Antibody Fv design against the cytotoxic translational repressor of a toxin-antitoxin stability system

Target sequence: MNEVVYTRKAAKQLRRIQPVDSKAIRNECNKLTGMPNCSNVKALTNHEYQYRLRVGNFRVFFNFDGAICIVTIEEVKKRDERTY

Starting Fv, with heavy (HC) and light (LC) chains each numbered sequentially: VH: DVQLQESGPSLVKPSQTLSLTCSVTGDFFINVILSWIRKFPGNRLEYMGYVSSSGSTNYNPSLKSRISITRDTSKNQYYLDLNSVTTEDTATYYCANLVEGYWGQGTLVTVSA VL: DIVLTQSPATLSVTPGNSVSLSCRASQSVGRSLHWYQQKSHESPRLLIKAATIRMSGIPSRFSGSGSGTDFTLSINSVETEDFGMYFCQQRNSRPITFGGGTKLEIK

Predicted starting complex, target first:
Amino acid sequence: MNEVVYTRKAAKQLRRIQPVDSKAIRNECNKLTGMPNCSNVKALTNHEYQYRLRVGNFRVFFNFDGAICIVTIEEVKKRDERTY
Amino acid sequence: DVQLQESGPSLVKPSQTLSLTCSVTGDFFINVILSWIRKFPGNRLEYMGYVSSSGSTNYNPSLKSRISITRDTSKNQYYLDLNSVTTEDTATYYCANLVEGYWGQGTLVTVSA
Amino acid sequence: DIVLTQSPATLSVTPGNSVSLSCRASQSVGRSLHWYQQKSHESPRLLIKAATIRMSGIPSRFSGSGSGTDFTLSINSVETEDFGMYFCQQRNSRPITFGGGTKLEIK
Repeated sequence: MNEVVYTRKAAKQLRRIQPVDSKAIRNECNKLTGMPNCSNVKALTNHEYQYRLRVGNFRVFFNFDGAICIVTIEEVKKRDERTY
Repeated sequence: DVQLQESGPSLVKPSQTLSLTCSVTGDFFINVILSWIRKFPGNRLEYMGYVSSSGSTNYNPSLKSRISITRDTSKNQYYLDLNSVTTEDTATYYCANLVEGYWGQGTLVTVSA
Repeated sequence: DIVLTQSPATLSVTPGNSVSLSCRASQSVGRSLHWYQQKSHESPRLLIKAATIRMSGIPSRFSGSGSGTDFTLSINSVETEDFGMYFCQQRNSRPITFGGGTKLEIK
């Protein structure tokens, strides 16, 4: 099982998000202890982060280092610039 | 800002246990990974291990039988115990958050009779 | 353990010139290779994570490249504040390991 850790940047982003959404995001991030076998995860190409997790209208960007069993939550962003 | 500061004795006798504390102050962390790294004379760095906020540990196999890394979340302190030291354990000891890239200032520990 | 071999061990440079520092891994580490700077009397400072990603606050003259086994840290137009030790670190395989370092010094 992997440790899921948050950067200071990601933690600050979560604190600015409404509590119900922030809790939903943290609950979904806890499932990343199961990487690489996780649903709702997309591998990113040509991007500074390796992966993205979708949680409702939010996108969670993370890196996974399976050899040391760490998933690092790097950013949490709302997808609202290009919605349909 | 986050600050990390190592503390403990600067001189330890062979065969004793080296015990150090890392105190963390500043911004609140969620799910911290706290690591210990040491730098030997000659600038060689060695990863010693980490403890997570959940209490999970990851140790360098080269130290496996001698090392213990623990934490006290109520004090925001992290501890390194290295048993049965020899003069080869003389080094500058750092605590670090390797995820964020923050390191303490380091503390030199000399192992000498 | 994955051995990281840094070369050269010492690099003398006149300020204003550009340099490249090499880190070679004994086996593939993917992109899980990180670069640190340690100036005299200071703690190590993370410069580049994941081979290519410059940390916030790091001058743009620093850049990283490579993947797999061969990695490079480039410093464009070296400044006097850049002198010190540079270390690479891998987090691909347990345990985390560091390279032996490159000393960047004034020529």

All structures and binding effects here come from computational prediction, and none is an experimental result.

1. HC D27->T, HC E100->M, LC I53->V and LC I96->F together are predicted to destabilize the complex severely, so the starting design remains the incumbent. In it, HC E100 in CDR-H3 lies against target T7 and R8 and hydrogen-bonds to the R8 backbone, while LC I96 rests on target I68. The variant has no reliable pose to show what fails.

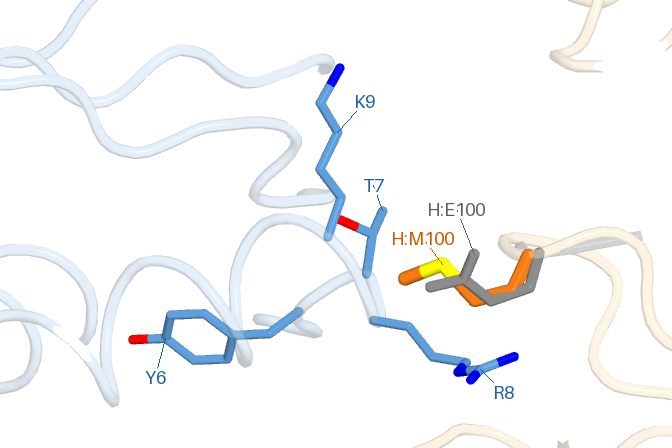
HC E100->M overlaid on the incumbent's pose near target T7 and R8, with the old side chain gray, the new one orange and target residues blue. In every panel, a dashed line is a polar contact in that particular model; the text counts only contacts that most of the models share.

2. With HC I30->L, HC N58->F and HC E100->D, predicted binding is essentially unchanged, and the incumbent stays. The shorter HC D100 loses target T7 and R8, HC L30 only grazes target Y6, and HC F58 finds no lasting partner. LC R94 settles onto target A67, which may offset those losses.

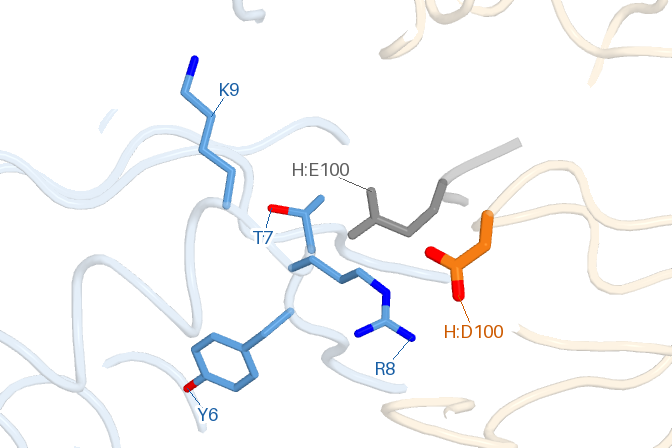
HC E100->D beside target Y6, T7, R8 and K9.

3. HC D27->E, HC E100->Y, LC R31->Y and LC I96->Y make a much poorer predicted binder. No dependable pose emerges. As in step 1, an aromatic ring replaces the aliphatic LC I96 beside target I68. Crowding is plausible, but both steps also alter HC D27 and HC E100.

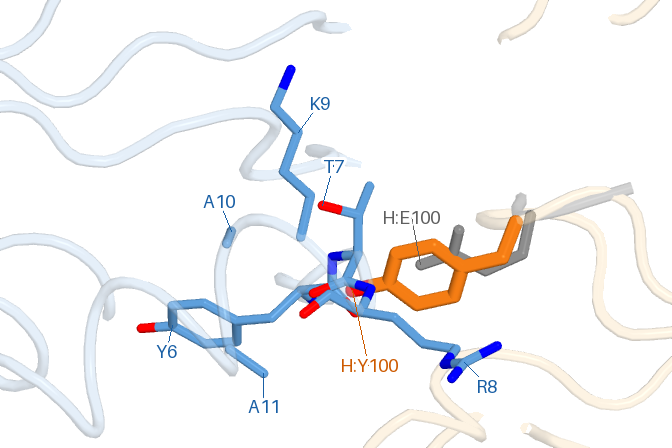
HC E100->Y overlaid on the incumbent's pose near target T7 and R8.

4. The set HC N31->Y, HC S54->T, LC K49->T and LC R94->D is computed to be unfavorable. In the incumbent, HC N31 hydrogen-bonds to the target V4 backbone, HC S54 hydrogen-bonds to target E3, and framework residue LC K49 forms a salt bridge with target E74. Threonine cannot supply that charge, though the uncertain pose leaves the cause open.

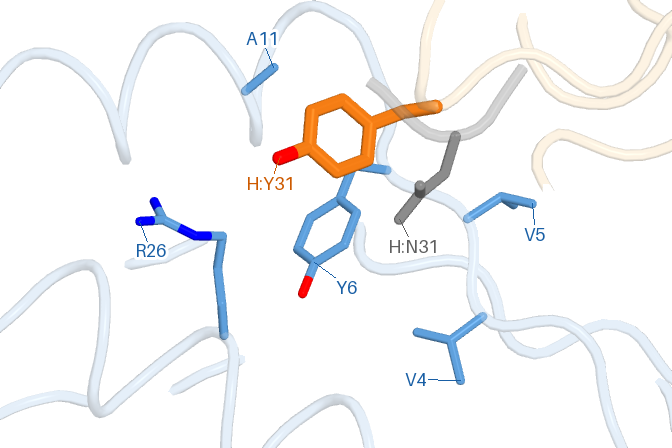
HC N31->Y overlaid on the incumbent's pose near target V4, V5 and Y6.

5. Combining HC N31->Y, HC Y50->R and LC R31->Q scores below the incumbent. HC Y50 in CDR-H2 normally covers target I70 and hydrogen-bonds to the target I68 backbone. Flexible, charged arginine may suit that nonpolar patch less well, but the variant cannot be placed with confidence.

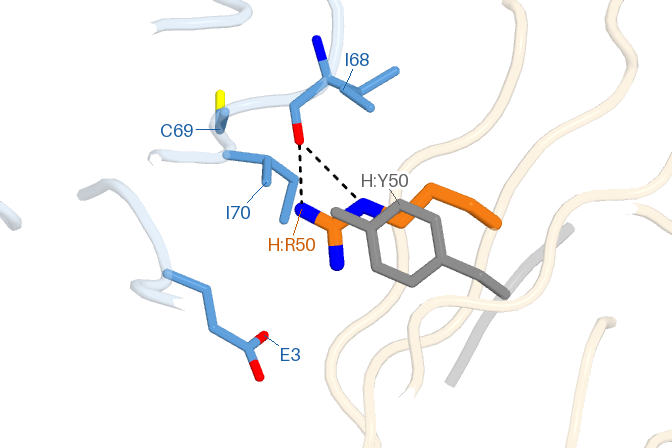
HC Y50->R with target E3, I68, C69 and I70.

6. A large predicted destabilization follows HC D27->P, HC E100->Y, LC R91->N and LC S93->A. The incumbent has HC D27 near target R8 and LC R91, in CDR-L3, against target D65. Both complementary charges disappear, a possible explanation that the unresolved pose cannot confirm.

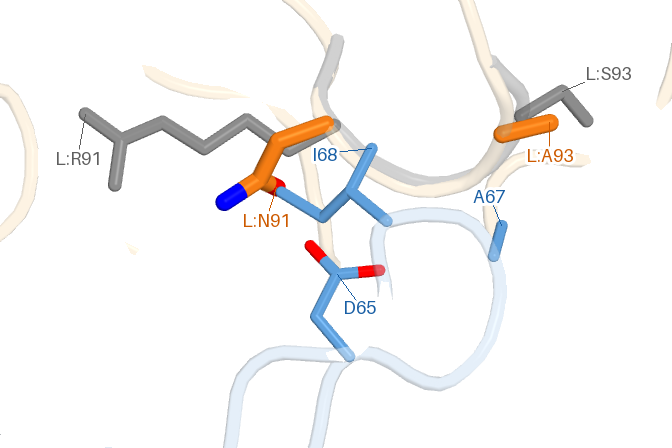
LC R91->N and LC S93->A overlaid on the incumbent's pose near target D65, A67 and I68.

7. HC D27->Y with LC R91->Y scores far below the incumbent, again without a trustworthy pose. These mutations alone suffice for a large drop, suggesting that the acid near target R8, the base near target D65, or both matter more than their modest contacts imply.

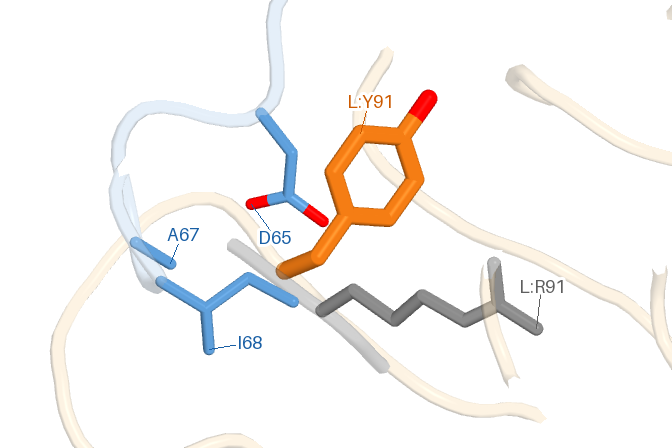
LC R91->Y with target D65, A67 and I68.

8. HC D27->Q, LC R91->G and LC S93->P are computed to be strongly unfavorable, with no settled binding mode. Glycine removes the side chain that meets target D65, while glycine and proline could both reshape CDR-L3 beside target A67. HC position 27 also loses its charge again.

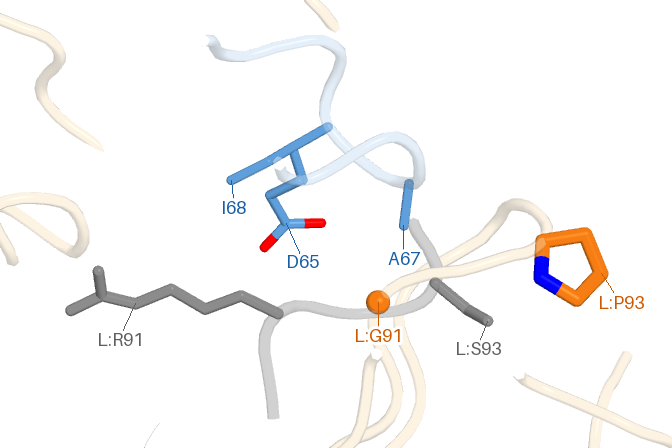
LC R91->G and LC S93->P with target D65, A67 and I68.

9. HC E100->Q, LC R91->H, LC N92->V and LC R94->A give a poorer predicted binder of uncertain pose. HC D27 is intact this time, so its loss cannot explain every setback. Mostly neutral histidine is probably a weaker partner than arginine for target D65, though the other mutations may contribute.

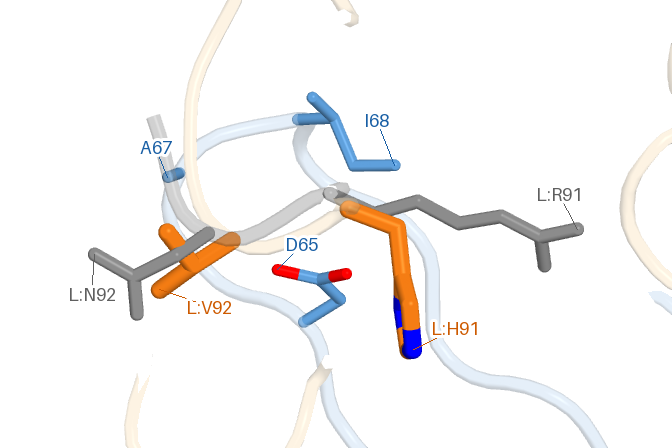
LC R91->H and LC N92->V overlaid on the incumbent's pose near target D65, A67 and I68.

10. HC I33->V and LC I96->L are predicted to stabilize the complex, and this variant becomes the incumbent. HC V33 keeps target V5 and I70 while releasing E3, and LC L96 still meets target I68. Meanwhile, HC Y47 reaches target I68, LC R94 meets target A67, and LC R91 gains a backbone hydrogen bond with target G66. These subtle aliphatic changes seem to let the target's loop seat more closely.

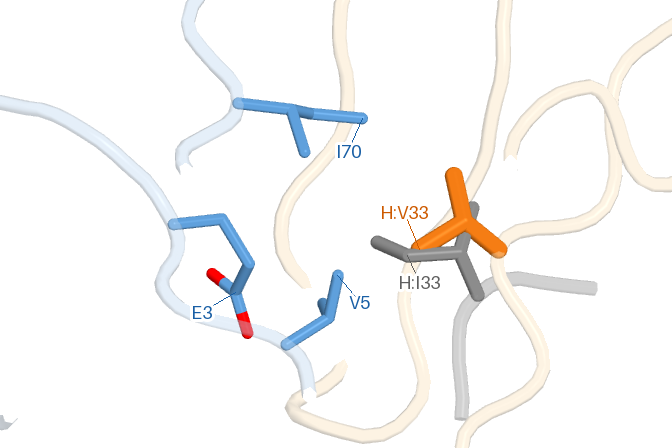
HC I33->V with target E3, V5 and I70.

11. HC N31->S, HC N58->Q, LC I53->V and LC R94->G score level with the incumbent and are not kept. HC S31 touches target V5 in place of Y6, HC Q58 retains target I68, and LC V53 retains target E48. LC G94 merely brushes target G66 and A67. These positions appear to tolerate some variation.

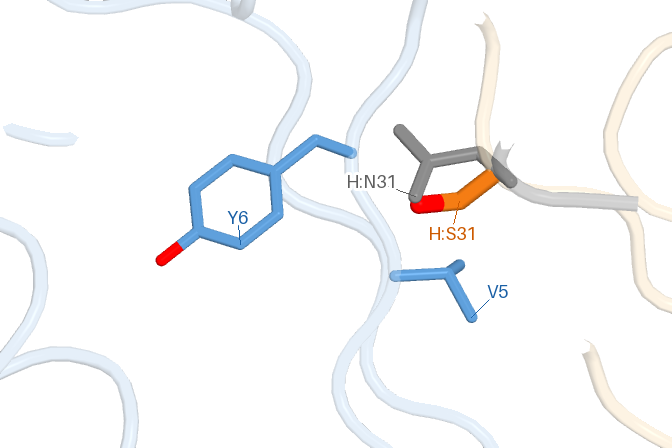
HC N31->S with target V5 and Y6.

12. Together, HC D27->G, HC Y50->Q, HC N58->A and LC R91->T make a far poorer predicted binder. HC G27 loses a backbone hydrogen bond to target R8, HC Q50 gives up target I70, and HC A58 leaves target I68. LC T91 preserves the backbone bonds to target G66 and A67, but trades the incumbent's salt bridge with D65 for a hydrogen bond. Lost packing and lost charge pairing probably add up.

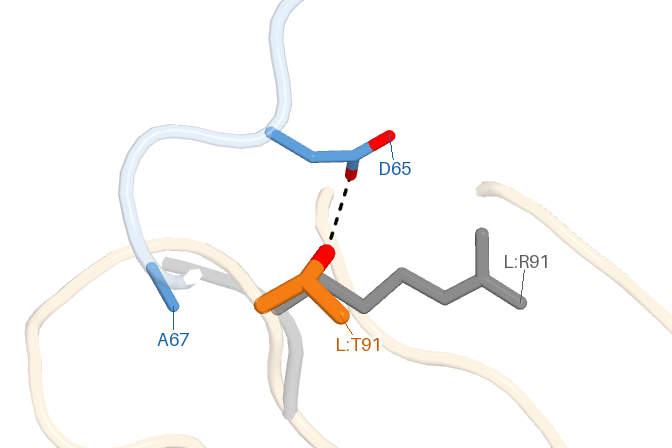
LC R91->T with target D65 and A67.

13. HC S54->N, LC K49->S, LC Q90->D and LC R91->S are predicted to destabilize the complex greatly. No reliable pose remains, but serines cannot reproduce the salt bridges to target E74 and D65. LC D90 also adds negative charge to a loop facing an acidic residue.

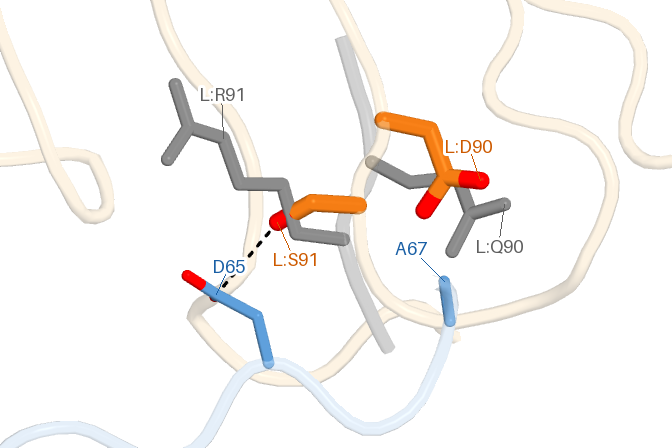
LC R91->S and LC Q90->D with target D65 and A67.

14. The combination LC A50->M, LC I53->T, LC S93->I and LC R94->S scores above the incumbent and replaces it. In CDR-L2, LC M50 reaches target Q50 and N63, where alanine had no steady contact. LC T53 exchanges packing on target E48 for a hydrogen bond to its backbone, and LC R31 gains bonds to the target E48 and Y49 backbones. Contacts with target A67 change little, so the benefit plausibly arises around CDR-L2.

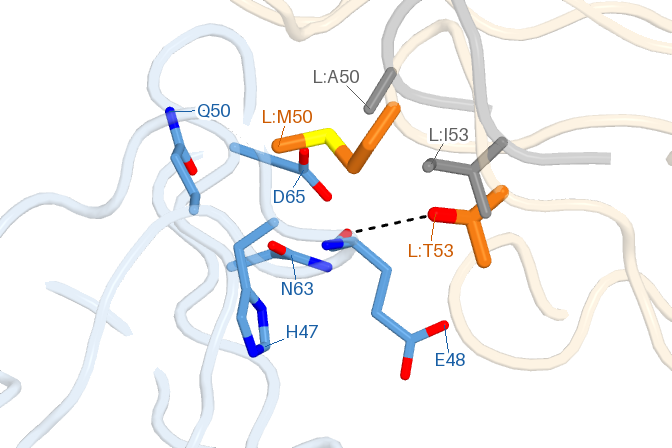
LC A50->M and LC I53->T with target E48, Q50 and N63.

15. HC N58->I, HC E100->D, LC R91->D and LC I93->L are computed to be highly unfavorable. LC D91 puts a negative charge beside target D65, and the salt bridge and the backbone bonds to target G66 and A67 vanish. Since HC I58 keeps target I68 and HC D100 keeps target T7 and R8, repulsion is the likeliest cause.

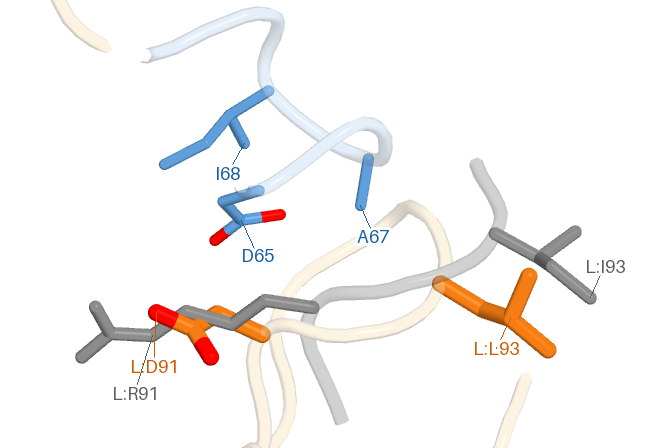
LC R91->D and LC I93->L with target D65, A67 and I68.

16. HC V32->S, HC S52->G and HC G101->D yield a better predicted binder, which takes over as incumbent. HC G52 gives up serine's hydrogen bond to target E3, but HC S53 now bonds to E3, and HC Y50 gains the target C69 backbone. Glycine may let CDR-H2 adjust. HC S32 only skims target V5, HC D101 has no steady contact, and the bonds from LC R31 and LC T53 to target E48 lapse.

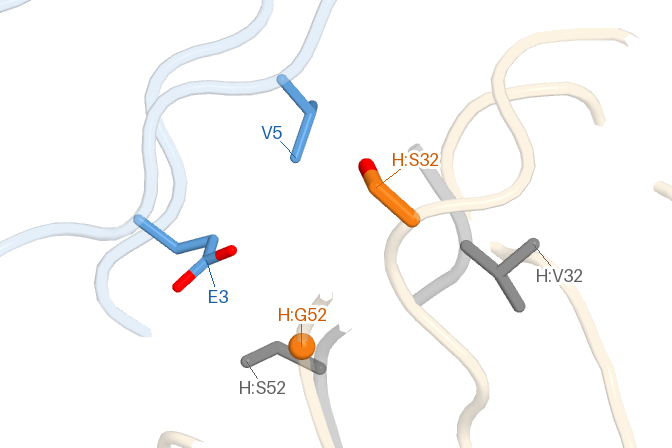
HC S52->G and HC V32->S with target E3 and V5.

17. With HC Y50->F, HC V99->T, LC R91->H and LC L96->I, the design scores far below the incumbent. HC F50 still covers target I68 and I70 but, lacking the hydroxyl, loses the bonds to the target I68 and C69 backbones. LC H91 hydrogen-bonds to target D65 without the salt bridge or the backbone pairing to G66 and A67. HC T99 loosens from target V5, while LC I96 keeps target I68. Any of these losses could contribute.

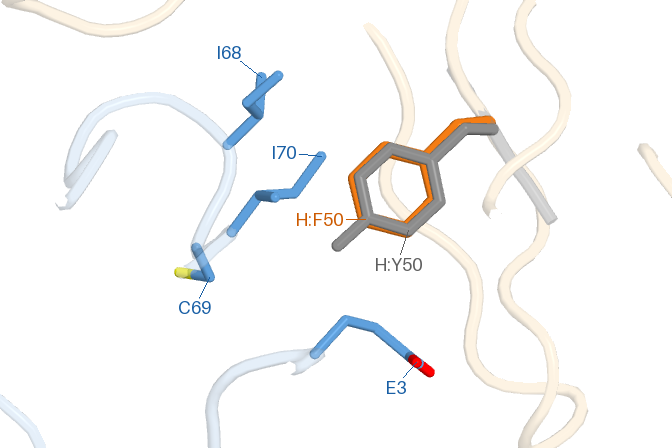
HC Y50->F with target E3, I68, C69 and I70.

18. HC F29->I, HC L34->W, HC S56->G and LC T52->S are computed to be favorable and are kept. The contacts do not explain why: HC I29 leaves target R8, HC G56 loses a hydrogen bond to target E3, and neither HC W34 nor LC S52 steadily touches the target. An indirect effect on loop shape is possible.

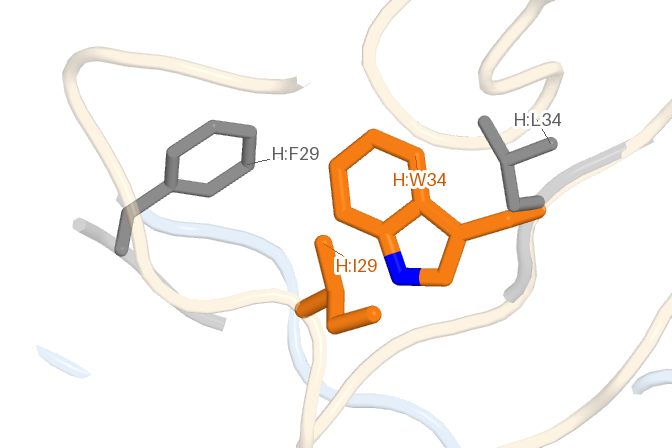
HC F29->I and HC L34->W, with the old binder overlaid on the new pose and no target residue near enough to draw.

The best design carries the mutations of steps 10, 14, 16 and 18. It is a far better predicted binder than the starting design, and its interface is modelled with confidence.

Its sequence is: VH: DVQLQESGPSLVKPSQTLSLTCSVTGDFIINSVWSWIRKFPGNRLEYMGYVGSSGGTNYNPSLKSRISITRDTSKNQYYLDLNSVTTEDTATYYCANLVEDYWGQGTLVTVSA VL: DIVLTQSPATLSVTPGNSVSLSCRASQSVGRSLHWYQQKSHESPRLLIKMASTRMSGIPSRFSGSGSGTDFTLSINSVETEDFGMYFCQQRNISPLTFGGGTKLEIK

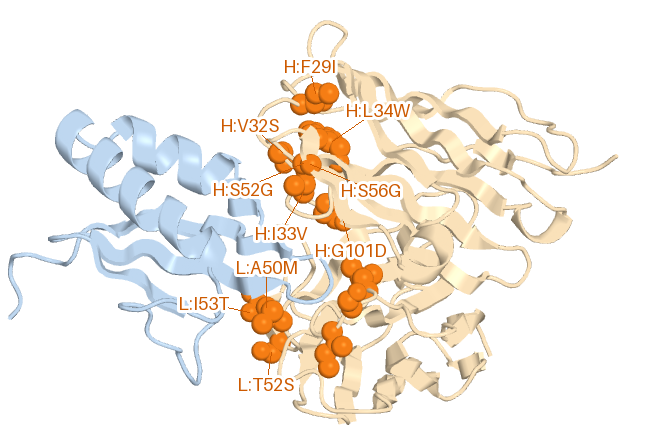
The whole final complex, with the target pale blue, the binder pale orange and side chains that differ from the start as orange spheres.

For this target, the predictions favor a nonpolar center surrounded by matched charges. Target V5, I68 and I70 take modest aliphatic side chains at HC V33, HC V99 and LC L96, plus the rings of HC Y47 and HC Y50. Tyrosine suits HC position 50 because it both packs and bonds to the target backbone.

Around that center, the models favor LC R91 against target D65, LC K49 against target E74, and HC D27 and HC E100 at target R8. Small hydroxyl side chains at HC S53 and HC S54 serve target E3, and LC M50 reaches target Q50. Backbone bonds from LC R31 to target L44 and H47, and from CDR-L3 to target G66 and A67, complete the interface.

The predictions argue most consistently against replacing LC R91 or HC D27, and an acid facing target D65 looks especially unsuitable. Variants that replace HC Y50 or LC K49, or put aromatics at LC position 96 or HC position 31, also score lower. Every step combines mutations, so each of these single-position preferences is an inference.